# Nanobody variants against ribonuclease VapC

Target, ribonuclease VapC from the Terrabacteria group: MIVLDADVIIAHFDASNVHHERAETLLTREIGEDFGANPLTLAEVLVVPARDNRLETVRTALRELEVQELPFPDDTAVKLAELRAATGLKMPDCCVLLTAEHCAARVASFDDRVIQAAITRNVEALSQ

Starting nanobody (VHH): QWQLVESGGGLVQAGGSLRLSCTASGFTFSDRVMGWYRQTAGNEREWVALILTTGSTYYADSVKGRFTISRDNAKNTVYLQMNSLKPEDTAVYYCTAEDDWSSSPDDDYWGQGTPVTVSS

The predicted pose of the binder on its target:
């Protein structure tokens, strides 16, 4: 299981993104793995499509990539507060890391702060 | 165009103190989470401190009890008071302004850094 940060998913869907080739390489290499994301990460990916009336197009692309929606665990509020206090990460990034910890998954992200926090917490991290 | 300008770095003896300042312009300062990171040569940036829009503060374990982050929204300025400095605190210190509602690193602002050297 690989938990995807929003920046990886967004880079995948946008050929003009500076990280597009990086996202294609990562997702192609790991295509045999299960992909997942928490509901907040998926919402982040869908905000611009919703504004631009492209929601169904992007939802279909997410289904084709087989990205699973991973629910938050019990006691999420406490766990997120503890993660924020320990790591200094933004709350959306704490949600990504919590989801990876809960699912015993690897995290994929292009944000060095997410990668460093994952490494410090013994979560395997994919940055390429 | 936004700006973050750090100041207050320099050379200090171990056990000494420094106060870093970071003045912001070109965005709504009071809407941003402000923070400090540091970097030593050949290493990744390390989180140091964070101050929320609400004024709540958080610190890395390595600096708790020694460093204090504060903000003055009227002056668009965030501060890092560094006390009981150790040689291990030697780094380039970066100010950050973060959009707490976006996980995109492209929505975050970074200063150019101010060097701090703590001599034994």

The site centered on two stretches of the target, R84 to K90 and D111 to R113. In the starting design, acidic CDR3 residues formed salt bridges there: D100 with target R84, E98 with R113, and D108 with both K90 and R113. Binder W47, L50 and Y58 lay against the helix end and loop at target A85 to G88, while binder S103 reached target E44.

Residues are numbered sequentially along each chain, not by an antibody scheme. All structures and outcomes here were computed, and none came from a binding measurement. Each round was built on and compared with the reference, meaning the best design up to that point.

Round 1. D100E and S104Q were made together in CDR3, where D100 paired with target R84 and S104 only grazed K90. The pair was computed to be favorable and became the reference. E100 kept the salt bridge, lay against R84 and added a backbone-to-backbone hydrogen bond with target M91, while Q104 made only marginal contacts. A close approach of like charges, binder E44 and target D112, also disappeared. The longer acid may have fitted better, but neither change was tested alone.

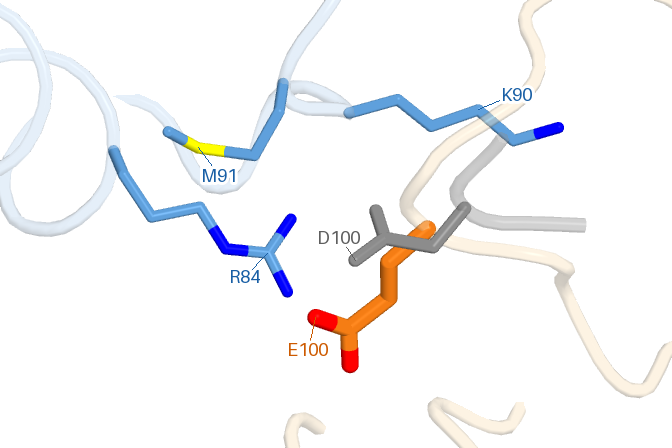
D100E beside target R84, K90 and M91, with the old side chain in gray, the new one in orange and target residues in blue. These views use one predicted model apiece and draw its polar contacts as dashes; only those that persist from model to model count as bonds in the text.

Round 2. E100W and S103N replaced the glutamate paired with target R84 and the serine hydrogen-bonded to target E44. The result was computed to be strongly unfavorable. The nanobody could no longer be placed reliably, so no new contacts could be read. Trading a salt bridge for a bulky indole was a plausible cause, though S103N may have contributed.

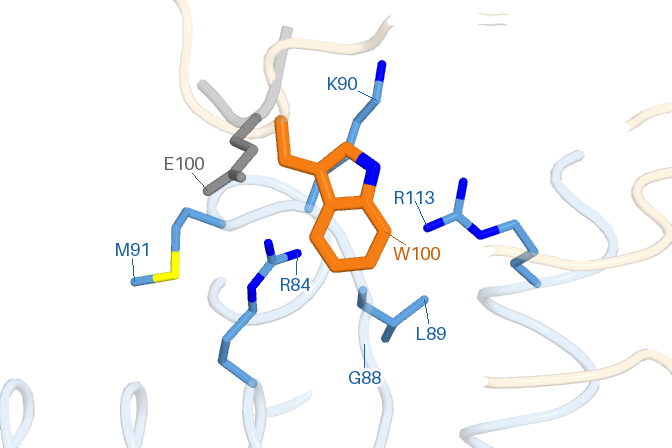
E100W laid onto the reference pose, with target R84, G88, L89, K90, M91 and R113.

Round 3. Y58F in CDR2 was combined with E100F. Y58 had hydrogen-bonded to the backbone of target A85 and rested on T87 and G88, and E100 had engaged R84 and M91. This combination was computed to be strongly unfavorable. No dependable binding pose emerged, and this round alone could not separate the loss of the hydroxyl from the loss of the acid.

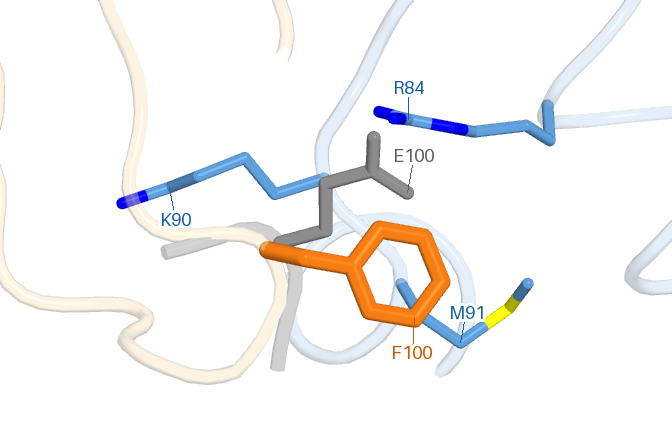
E100F with target R84, K90 and M91.

Round 4. L50D put an acid in place of a CDR2 leucine that lay against target G88 and R113. It was computed to be unfavorable. D50 did form a salt bridge with R113, binder E98 gained one with K90, and Q104 hydrogen-bonded to the backbone of target E44. These gains probably did not repay the loss of nonpolar packing and the cost of stripping water from a carboxylate.

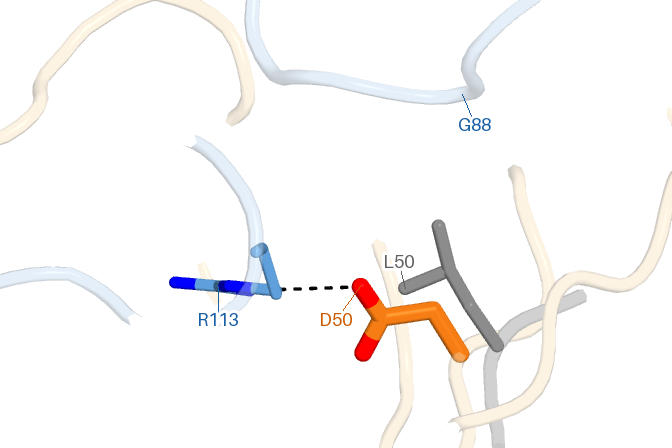
L50D with target G88 and R113.

Round 5. S102W changed a CDR3 serine whose backbone hydrogen-bonded to target K90. The change was computed to be highly unfavorable and left the binding pose uncertain. The loop may have lacked room for a large ring while holding its backbone so close to the target.

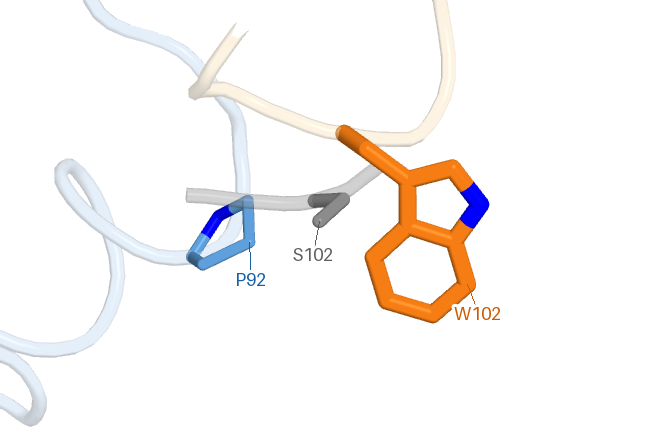
S102W laid onto the reference pose, with target P92.

Round 6. D108E lengthened the CDR3 acid that paired with target K90. The longer side chain was computed to be unfavorable. E108 made the same salt bridge, so the contacts did not explain the loss, although a more flexible side chain can cost more to hold in place.

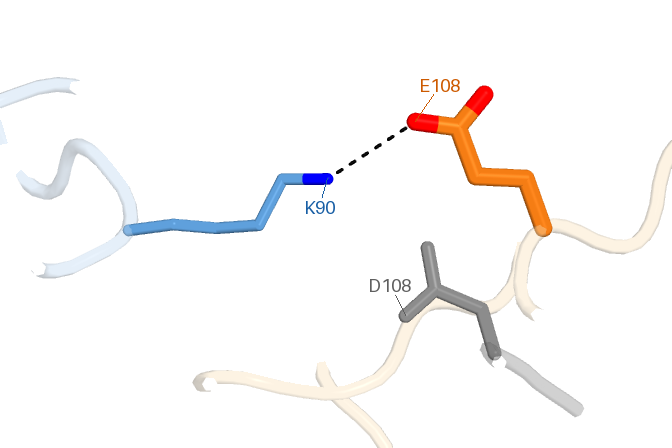
D108E with target K90.

Round 7. D108S replaced the same partner of target K90 with a small, neutral residue. Serine was computed to be strongly unfavorable, and the complex had no well-defined arrangement. Taken with round 6, this suggested that charge mattered most at this position, with length a secondary requirement.

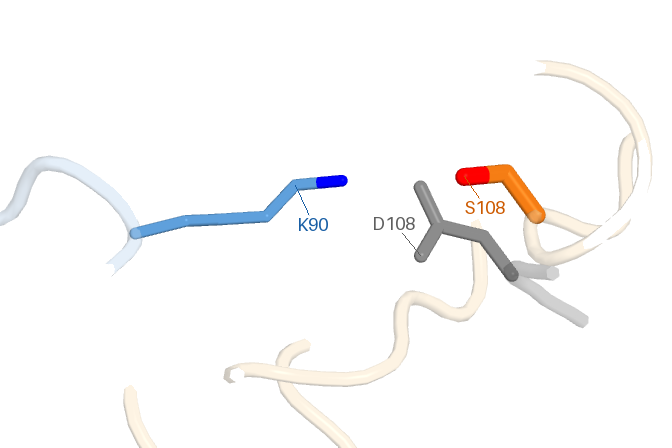
D108S with target K90.

Round 8. E100Q swapped the carboxylate that bridged to target R84 for an amide of nearly the same size. The swap was computed to be highly unfavorable, with no trustworthy pose. Because glutamine retains glutamate's shape and can still form hydrogen bonds, the missing negative charge was the likely cause.

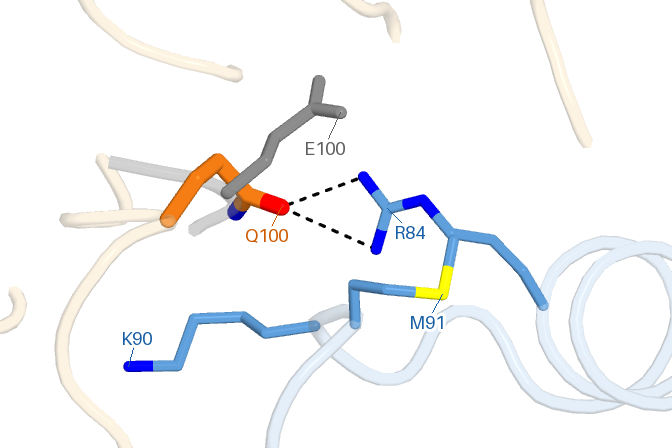
E100Q with target R84, K90 and M91.

Round 9. E100F was paired with S103D, changing the residues that contacted target R84 and M91, and target E44, respectively. The pair was computed to be roughly neutral, and the reference stood. In a shifted pose, D103 took over the salt bridge to R84, hydrogen-bonded to the M91 backbone and lay against K90, M91 and P92, while the backbone of F100 bonded to R84. Binder W47 and L52 gained contacts, and L50 and E98 lost some. Supplying R84 with another acid appeared to compensate for removing the one at position 100.

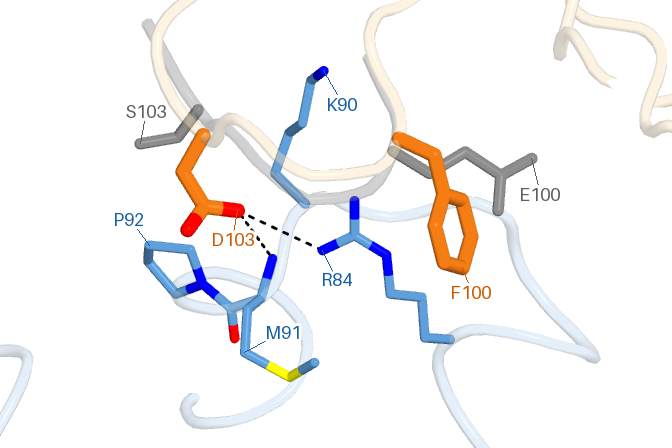
S103D and E100F, with the old binder laid onto the new pose, beside target R84, K90, M91 and P92.

Round 10. Y58F was made alone, removing the hydroxyl from the tyrosine that bonded to the target A85 backbone and rested on T87 and G88. It was computed to be strongly favorable and was carried forward. F58 covered target A86, T87 and G88, and binder D61 gained a hydrogen bond to Q116. A plain ring probably settled better on this helix end without a hydroxyl to satisfy. The result also pointed to E100F as the damaging change in round 3.

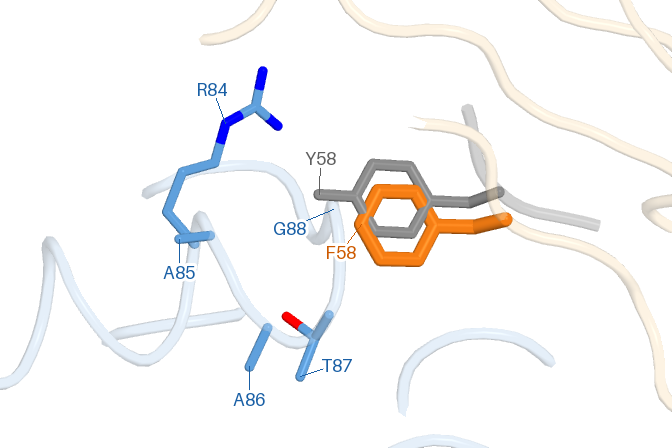
Y58F with target R84, A85, A86, T87 and G88.

Round 11. L50D was applied to the new reference, where the leucine still touched target G88 and R113. Here it was computed to be strongly unfavorable. D50 again paired with R113, so in both backgrounds a salt bridge seemed a poor substitute for the leucine's packing.

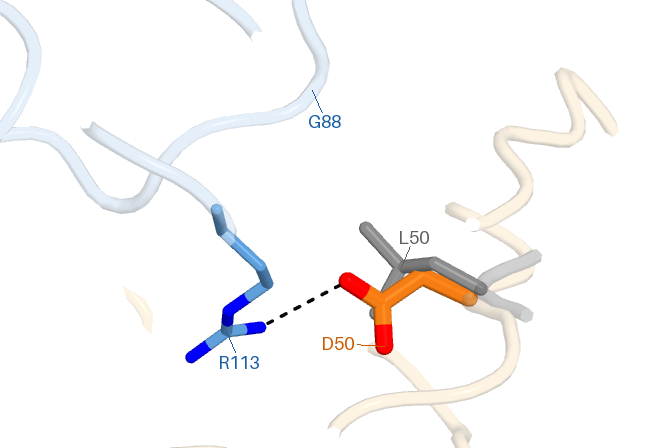
L50D with target G88 and R113.

Round 12. E100F and D108I put hydrophobic residues in place of the acids paired with target R84 and K90. Together they were computed to be highly unfavorable, and no reliable complex was predicted. Both basic residues presumably lost their partners, though the share of each change was unresolved.

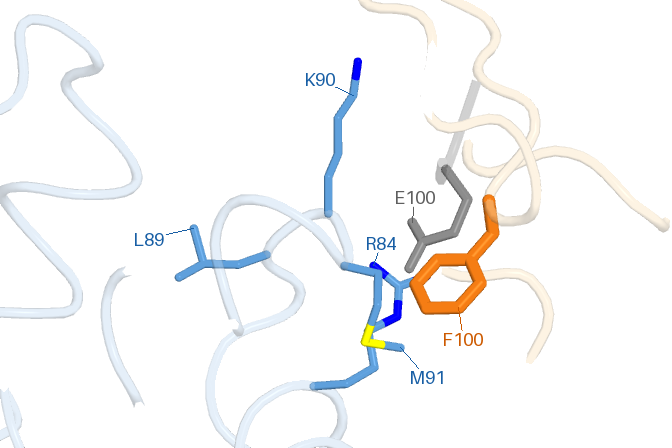
E100F laid onto the reference pose, with target R84, L89, K90 and M91.

Round 13. E100W, on its own, replaced the glutamate that bridged to target R84 and shared a backbone hydrogen bond with M91. Tryptophan was computed to be strongly unfavorable, leaving the nanobody's placement unsettled. It was thus harmful even without the S103N of round 2, probably because a large ring could not replace the charge pairing.

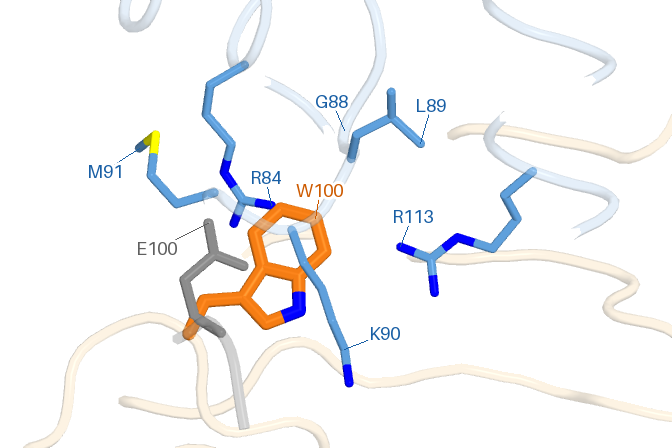
E100W laid onto the reference pose, with target R84, G88, L89, K90, M91 and R113.

Round 14. V33D changed a CDR1 valine that only brushed target R84. The change was computed to be favorable and entered the reference. D33 formed a salt bridge with R84 alongside that of E100, while binder L50 lost its contact with R113. Unlike L50D, this change gave up little packing at its own position, which may explain why the added acid paid off.

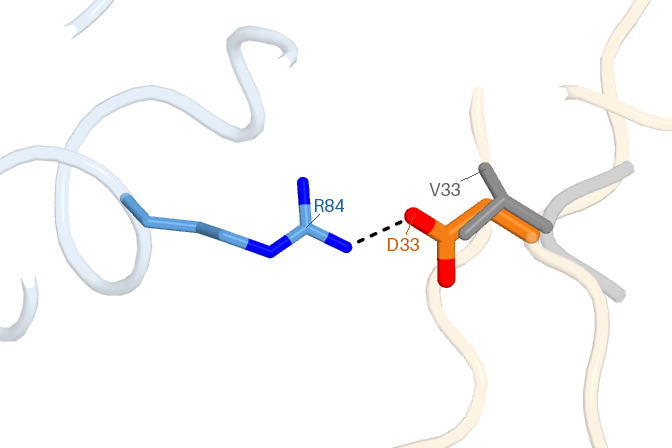
V33D with target R84.

Round 15. F58D substituted an acid for the ring that covered target A86, T87 and G88. It was computed to be strongly unfavorable. D58 held no consistent contact, binder E44 lost a salt bridge with target R22, and D61 lost its hydrogen bonds to Q116. This uncharged patch offered an acid little, and the ring may also have steadied the framework contacts.

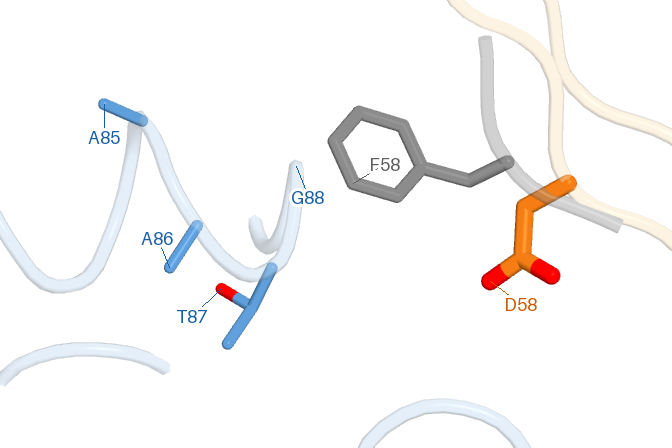
F58D with target A85, A86, T87 and G88.

The best design overall carried V33D, Y58F, D100E and S104Q. It was computed to be far more favorable than the start, and its interface was predicted with confidence.

Final sequence: QWQLVESGGGLVQAGGSLRLSCTASGFTFSDRDMGWYRQTAGNEREWVALILTTGSTFYADSVKGRFTISRDNAKNTVYLQMNSLKPEDTAVYYCTAEDEWSSQPDDDYWGQGTPVTVSS

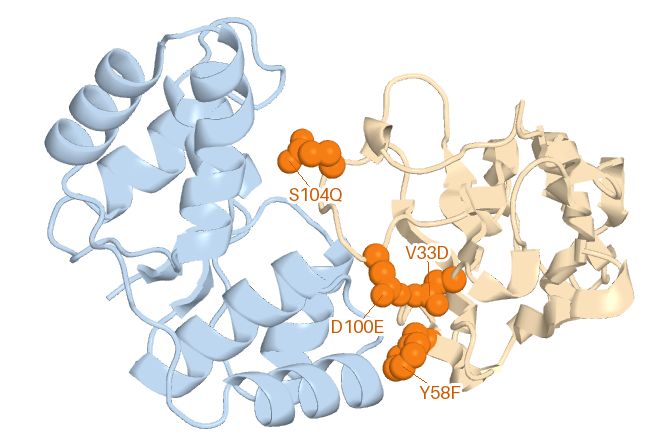
The whole final complex, with the target in pale blue, the binder in pale orange and the side chains that differ from the start as orange spheres.

The predictions favored a binder that met the target's basic residues with well-placed acids: D33 and E100 for R84, D108 for K90, and E98, which was never varied, for R113. Aspartate was preferred to glutamate at position 108. Over target A86 to G88 they favored nonpolar side chains, with phenylalanine at binder position 58 and leucine at 50. At position 102, whose backbone bonded to K90, a small serine fared far better than tryptophan. Binder E44, Y59 and D61 extended the interface through polar contacts with target H19, R22 and Q116. The changes to avoid were acids at 50 or 58, bulk at 102, and loss of the charge at 108 or 100, the last being tolerated only when an aspartate at 103 took over the pairing with R84.